Client: The target is a bacterial DUF2958 domain-containing protein: MKMMTKELVSAFAKQGDTDGKGEEKTQVLAHFFTGSWDWWATEYDPKDRVFFGLVKGFEVELGSFSLDELEQNSCNVKPFGGVERDLYWQPKSLAEVRRSINGNGR

The starting nanobody, numbered sequentially along its chain, is: DVQLVESGGGLVQAGGSLRLSCAASGFTISDSDTYWGRQAPGKGREWVSGIGARGGGTAYASSVKGRFTISRDNAKNTLYLQMNNLKPEDTALYYCVKQEIDHSPEEASIKIYDYWGQGTQVTVSS

The two are predicted to dock like this:
Amino acid sequence: MKMMTKELVSAFAKQGDTDGKGEEKTQVLAHFFTGSWDWWATEYDPKDRVFFGLVKGFEVELGSFSLDELEQNSCNVKPFGGVERDLYWQPKSLAEVRRSINGNGR
Amino acid sequence: DVQLVESGGGLVQAGGSLRLSCAASGFTISDSDTYWGRQAPGKGREWVSGIGARGGGTAYASSVKGRFTISRDNAKNTLYLQMNNLKPEDTALYYCVKQEIDHSPEEASIKIYDYWGQGTQVTVSS
Repeated sequence: MKMMTKELVSAFAKQGDTDGKGEEKTQVLAHFFTGSWDWWATEYDPKDRVFFGLVKGFEVELGSFSLDELEQNSCNVKPFGGVERDLYWQPKSLAEVRRSINGNGR
Repeated sequence: DVQLVESGGGLVQAGGSLRLSCAASGFTISDSDTYWGRQAPGKGREWVSGIGARGGGTAYASSVKGRFTISRDNAKNTLYLQMNNLKPEDTALYYCVKQEIDHSPEEASIKIYDYWGQGTQVTVSS
């Protein structure tokens, strides 16, 4: 399972910097998960290989997370409990993702 | 120190039931993702069932769904696996696992650690 694809790199490049766009217009282009943790990516910096997005663990907060560390902890390396990329993810707004969390969804 | 101590294994006839326990210490079990794994002789490790932190839900491998039930008693800091309608194929060393995820969004740092118990043997005779 690849954590990043050429298609995703292109999609993140097209969206670019999301500062100032508002959460209804900011698209979540990828979703990664393990256990009760979720990483929803809205931006990707190919130079540093770092995502920005919404992270749900104990708290729900915006922040950065490393592609290299997702790969180092992926299901390709850890047969149990590894991070997976959601292969059925359909892009949706960051606001929609927040609503699903608040509605006792994921 | 994180410790996980499994118990409740044994020899049982096919069709029987067992309840496994995993007593946790050094952490609060409801604050962690935890799961049961098993390893049959000569086979790789297999994920069996997991339960998420704080009501994150439960999940089961297809081979045990409908027969096994994972649960947690937060007051006793203990994870359980109720195993019904046991089959010889369920014969394995069963162990519980705590997954620790340490994430620093400011530093983009993700570290994931698994803590394993020693396991409890389940043997199902035909």

Consultant: All structures and effects on binding here are computed predictions, not measurements.

Client: The first candidate is A108Y. In the binder's CDR3 loop, Ala108 touches target Val50, Ser64 and Phe65 and shares a backbone hydrogen bond with Ser66. What happens?

Consultant: Predicted binding is reduced, so the starting design remains the reference. No reliable pose emerges, though the tyrosine ring may be too bulky for this patch.

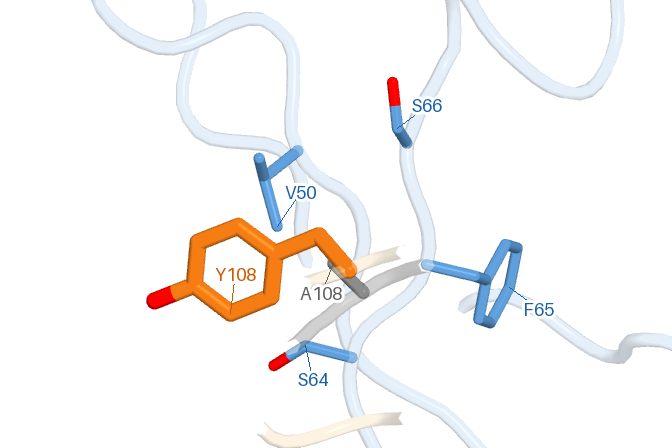
A108Y beside target Val50, Ser64, Phe65 and Ser66, with the old side chain gray, the new one orange and target residues blue. These views use one predicted model apiece and draw its polar contacts as dashes; the text counts only contacts that most of the models share.

Client: Next is I110Y. Binder Ile110, also in CDR3, lies against target Trp39, Phe65 and Leu70, and its backbone hydrogen-bonds to Glu69. How does it fare?

Consultant: The modelled interaction gets weaker, and the replacement is dropped. The complex cannot be placed with confidence, so crowding by the larger ring is only a guess.

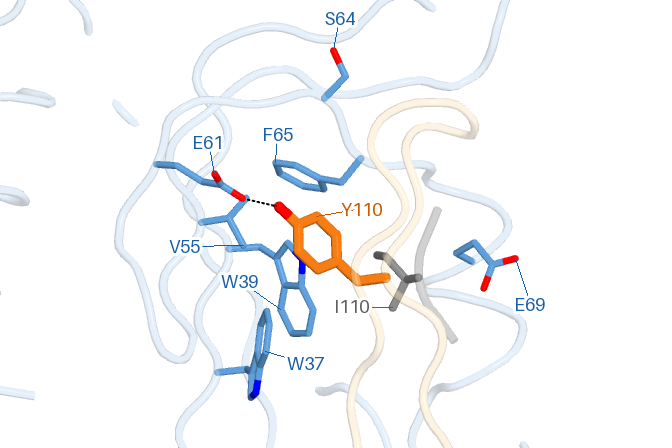
I110Y with target residues including Trp39, Phe65 and Glu69.

Client: What about A108L, replacing the binder alanine that meets target Val50, Ser64 and Phe65 and bonds to Ser66?

Consultant: Predicted affinity rises, and this becomes the reference. Leucine keeps the contacts with target Val50, Ser64 and Phe65, although the Ser66 bond goes, as do contacts from binder Pro105 to target Gly63 and binder Ile110 to target Phe65. It probably covers the nonpolar patch more fully than alanine, without the rigid bulk of tyrosine.

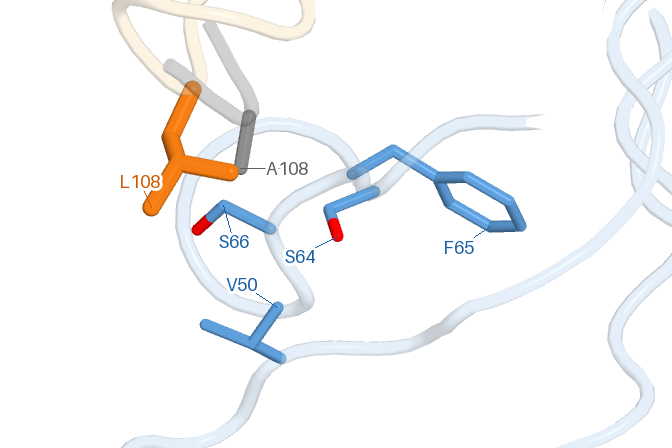
A108L beside target Val50, Ser64, Phe65 and Ser66.

Client: D33E is in CDR1. Binder Asp33 touches target Gly35 and Ser36, hydrogen-bonding to both the backbone and side chain of that serine. What is the effect?

Consultant: Predicted affinity falls, so aspartate stays. Glutamate keeps both bonds and reaches target Trp37, but loses Gly35, while binder Arg54 lets go of target Gly57 and Phe58. The extra length may displace the neighbouring loop.

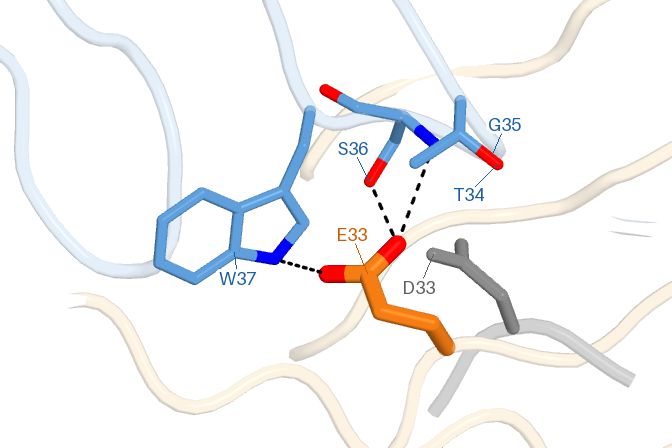
D33E near target Gly35, Ser36 and Trp37.

Client: And I110V? In the reference, binder Ile110 contacts target Trp39, Glu69 and Leu70, with backbone hydrogen bonds to Glu69 and Asn73.

Consultant: Predicted binding is reduced, and the reference stands. Valine retains only target Trp39 and the Asn73 bond, and binder Asp33 loses its bonds to target Ser36. Valine seems too short to fill the site.

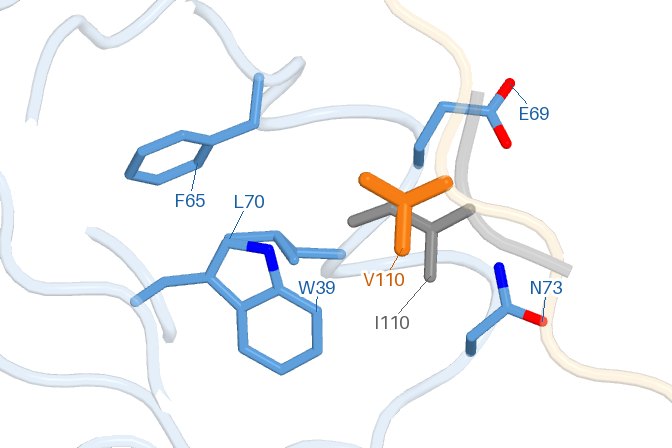
I110V among target Trp39, Glu69, Leu70 and Asn73.

Client: Q99S changes CDR3 residue Gln99, which touches target Gly81 and hydrogen-bonds to its backbone. How does that go?

Consultant: Predicted binding is essentially unchanged, and the reference keeps glutamine. Serine makes no lasting contact with the target, while binder Val97 picks up target Phe80. Perhaps glutamine's bond contributes little, or the new contact offsets its loss.

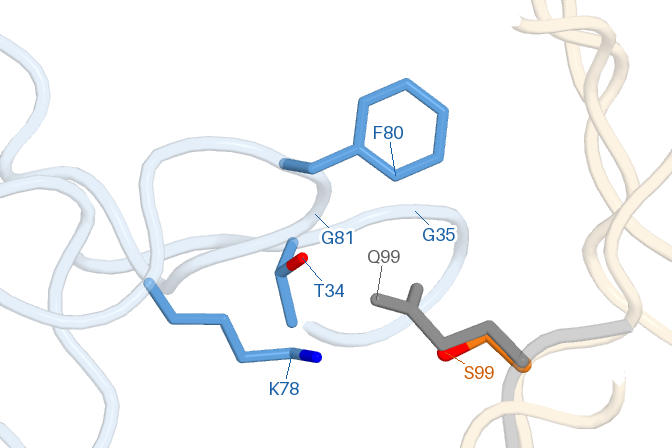
Q99S near target Lys78, Phe80 and Gly81.

Client: What does L108R do, where the binder's leucine meets target Val50, Ser64 and Phe65?

Consultant: Predicted affinity falls sharply, so leucine remains. There is no trustworthy pose to inspect, but a long, charged side chain is probably costly to bury against valine and phenylalanine.

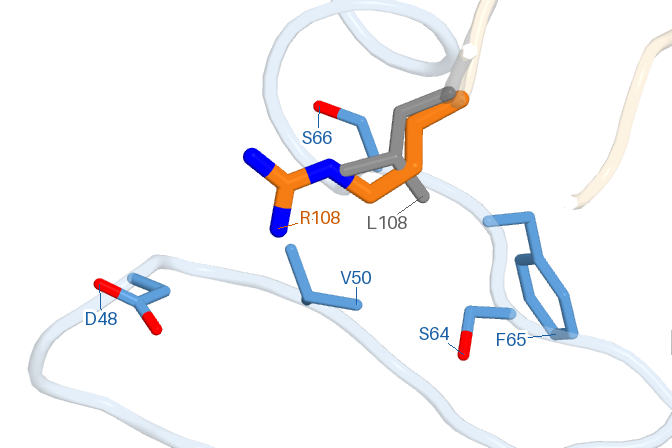
L108R with target Asp48, Val50, Ser64 and Phe65.

Client: I110Q replaces the binder isoleucine lying against target Trp39, Glu69 and Leu70. What follows?

Consultant: The modelled interaction gets much weaker, and the candidate is set aside. Its binding geometry is uncertain. A polar amide likely makes a poor substitute for hydrocarbon beside tryptophan and leucine, since it must shed water to sit there.

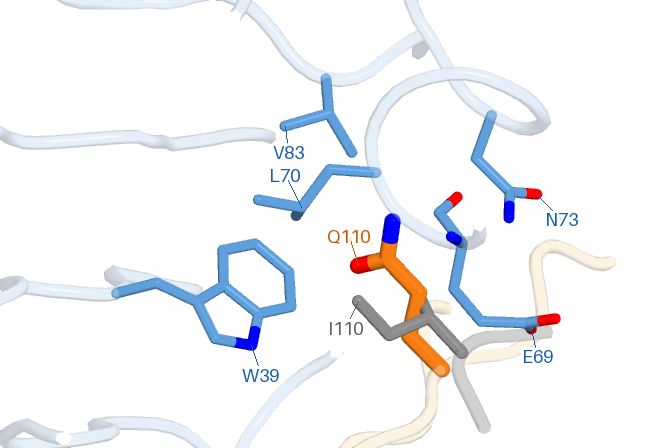
I110Q laid onto the reference's pose, with target Trp39, Glu69, Leu70 and Asn73.

Client: How about I101F? Binder Ile101, in CDR3, rests against target Trp37 and Trp39.

Consultant: Predicted binding is greatly reduced, leaving the reference as it is. No dependable arrangement of the two proteins appears. Aromatic neighbours do not guarantee stacking, and the rigid ring may not fit where isoleucine sits.

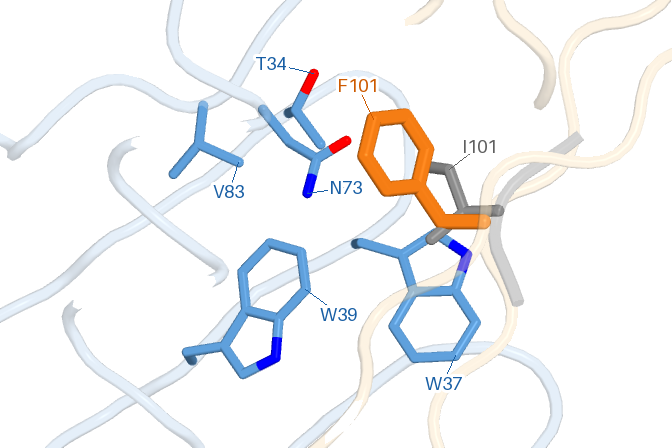
I101F with target Thr34, Trp37 and Trp39.

Client: Further along CDR3, Ile112 touches target Asn73 and Lys78. What comes of I112F?

Consultant: Predicted affinity falls, and isoleucine is kept. Phenylalanine adds target Thr34 and Val83, but the binder shifts, and its Asp33 trades target Gly35 and Ser36 for Thr34 and Phe80. Making room for the ring apparently costs more than its contacts return.

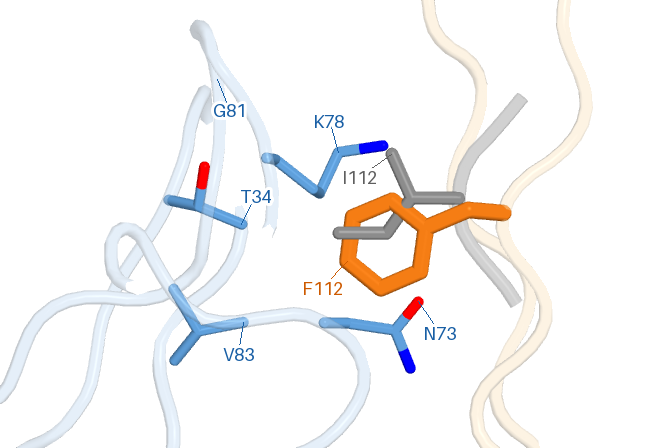
I112F among target Thr34, Asn73, Lys78 and Val83.

Client: I101W returns to the binder isoleucine beside target Trp37 and Trp39. What is the result?

Consultant: The modelled interaction gets weaker, so it is not adopted. Tryptophan touches target Thr34, Trp37, Asn73, Lys78, Gly82 and Val83, and its backbone bonds to Trp37. However, it loses Trp39, the pose moves, and binder Asp33 gives up its bonds to target Ser36. A large ring here seems to be accommodated only by disturbing the rest of the interface.

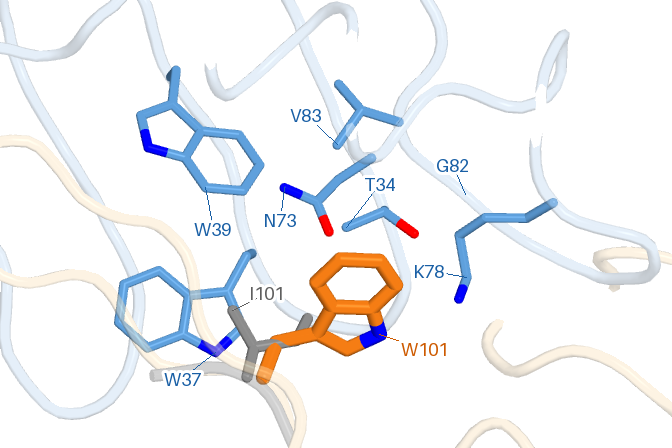
I101W with target residues including Trp37, Trp39, Asn73 and Lys78.

Client: L108I swaps in an isomer of the binder leucine that contacts target Val50, Ser64 and Phe65. What does it do?

Consultant: Predicted binding is reduced, and leucine stays. Isoleucine keeps those partners and adds target Ser66, while binder Ile110 regains target Phe65 but loses its backbone bond to Glu69. Branching closer to the backbone may alter how the loop sits.

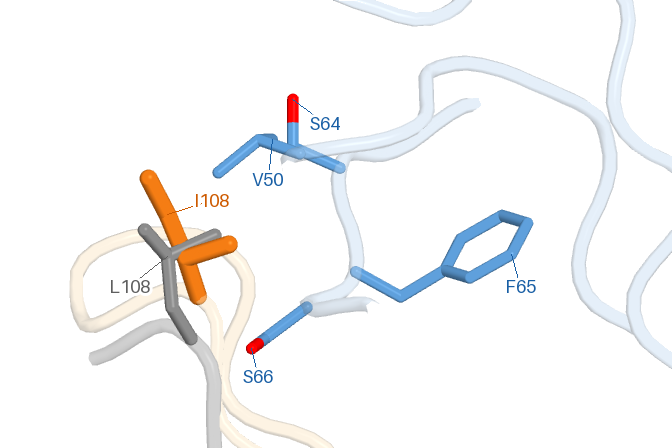
L108I beside target Val50, Ser64, Phe65 and Ser66.

Client: What about Q99T, replacing the binder glutamine that bonds to the backbone of target Gly81?

Consultant: Predicted affinity rises substantially, making Q99T/A108L the reference. Threonine contacts target Phe80, as does binder Val97, and the backbone of binder Ile112 bonds to target Lys78. Binder Arg45 leaves Phe80, and binder Asp114 loses its salt bridge to Lys78. Since serine brings no such gain, threonine's extra methyl group probably matters, offering a compact nonpolar surface to the target's ring.

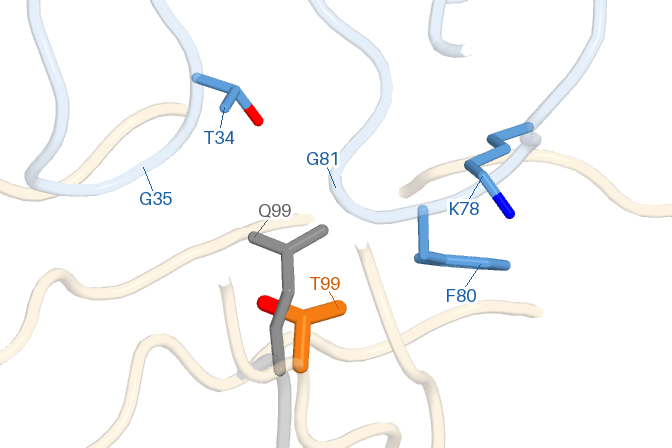
Q99T near target Lys78, Phe80 and Gly81.

Client: In this reference, binder Ile101 touches only target Trp37. How does I101V fare?

Consultant: Predicted binding is improved, and Q99T/I101V/A108L takes over as the reference. Valine meets both target Trp37 and Trp39. The smaller side chain likely settles more easily against the pair, consistent with the trouble both aromatic replacements have here.

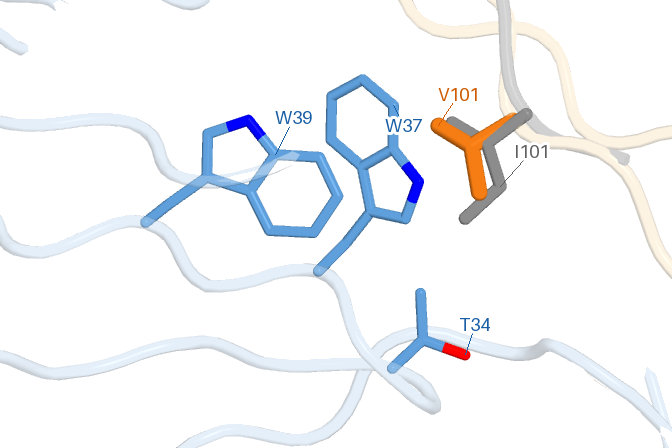
I101V with target Thr34, Trp37 and Trp39.

Client: What does I112F do on this background? Binder Ile112 now contacts target Asn73, Lys78 and Gly81, with a backbone bond to Lys78.

Consultant: The modelled interaction gets far weaker, so the reference holds. The ring again reaches target Thr34 and Val83, but the Gly81 contact and Lys78 bond disappear, along with the backbone bonds from binder Ile110 to target Glu69 and Asn73. The return of binder Asp114's salt bridge does not compensate. The ring may pry this stretch of CDR3 out of position.

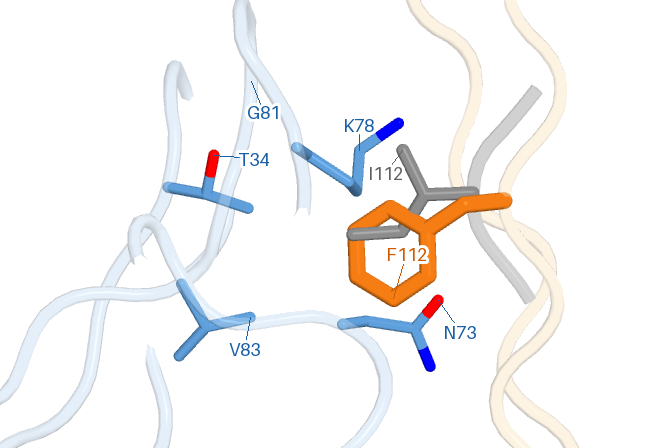
I112F among target Thr34, Asn73, Lys78, Gly81 and Val83.

Client: R54N is in CDR2, where Arg54 hydrogen-bonds to target Ser36 and the Gly57 backbone and leans on Phe58. What happens?

Consultant: Predicted binding is about unchanged, and arginine is retained. Asparagine finds no consistent partner on the target. The contacts do not explain why that loss costs so little.

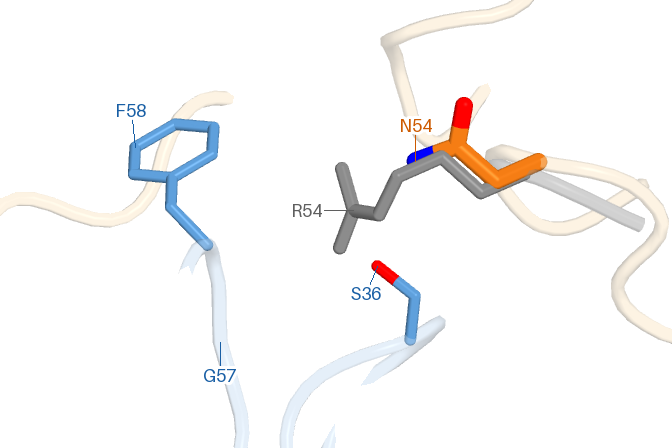
R54N near target Ser36, Gly57 and Phe58.

Client: Which design comes out best overall?

Consultant: It is Q99T/I101V/A108L, with a confidently modelled interface and predicted binding much improved over the start: DVQLVESGGGLVQAGGSLRLSCAASGFTISDSDTYWGRQAPGKGREWVSGIGARGGGTAYASSVKGRFTISRDNAKNTLYLQMNNLKPEDTALYYCVKTEVDHSPEELSIKIYDYWGQGTQVTVSS

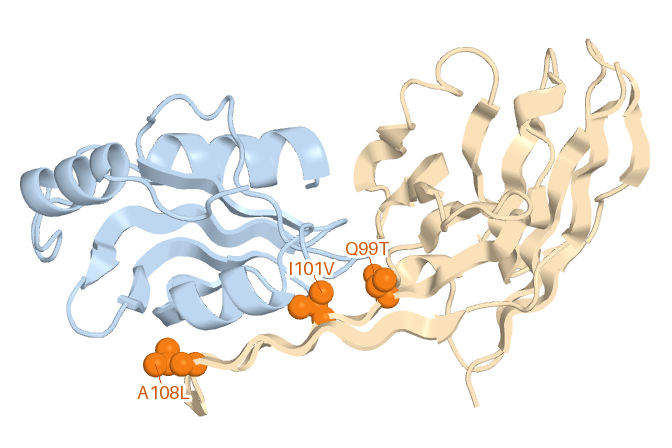
The whole final complex, with the target pale blue, the binder pale orange and the Q99T/I101V/A108L side chains as orange spheres.

Client: What does this target want from a binder?

Consultant: The predictions favor closely fitted, mostly aliphatic side chains in CDR3. That means threonine at 99 against target Phe80 and Gly81, valine at 101 against target Trp37 and Trp39, and leucine at 108 over target Val50 and Phe65. Isoleucine suits both 110, beside target Trp39 and Leu70, and 112, beside target Asn73 and Lys78, with backbone hydrogen bonds at each.

Around that core, binder Tyr35, Trp47, Tyr95, Val97 and Trp116 surround target Phe80, though none is varied here. Binder Asp33 bonds to target Ser36 and is favored over glutamate, while position 54 tolerates asparagine.

The predictions disfavor aromatic rings at binder positions 101, 108, 110 and 112, arginine or isoleucine in place of Leu108, and a shorter or polar side chain at 110. Touching more target residues appears less valuable than a close fit at each of these sites.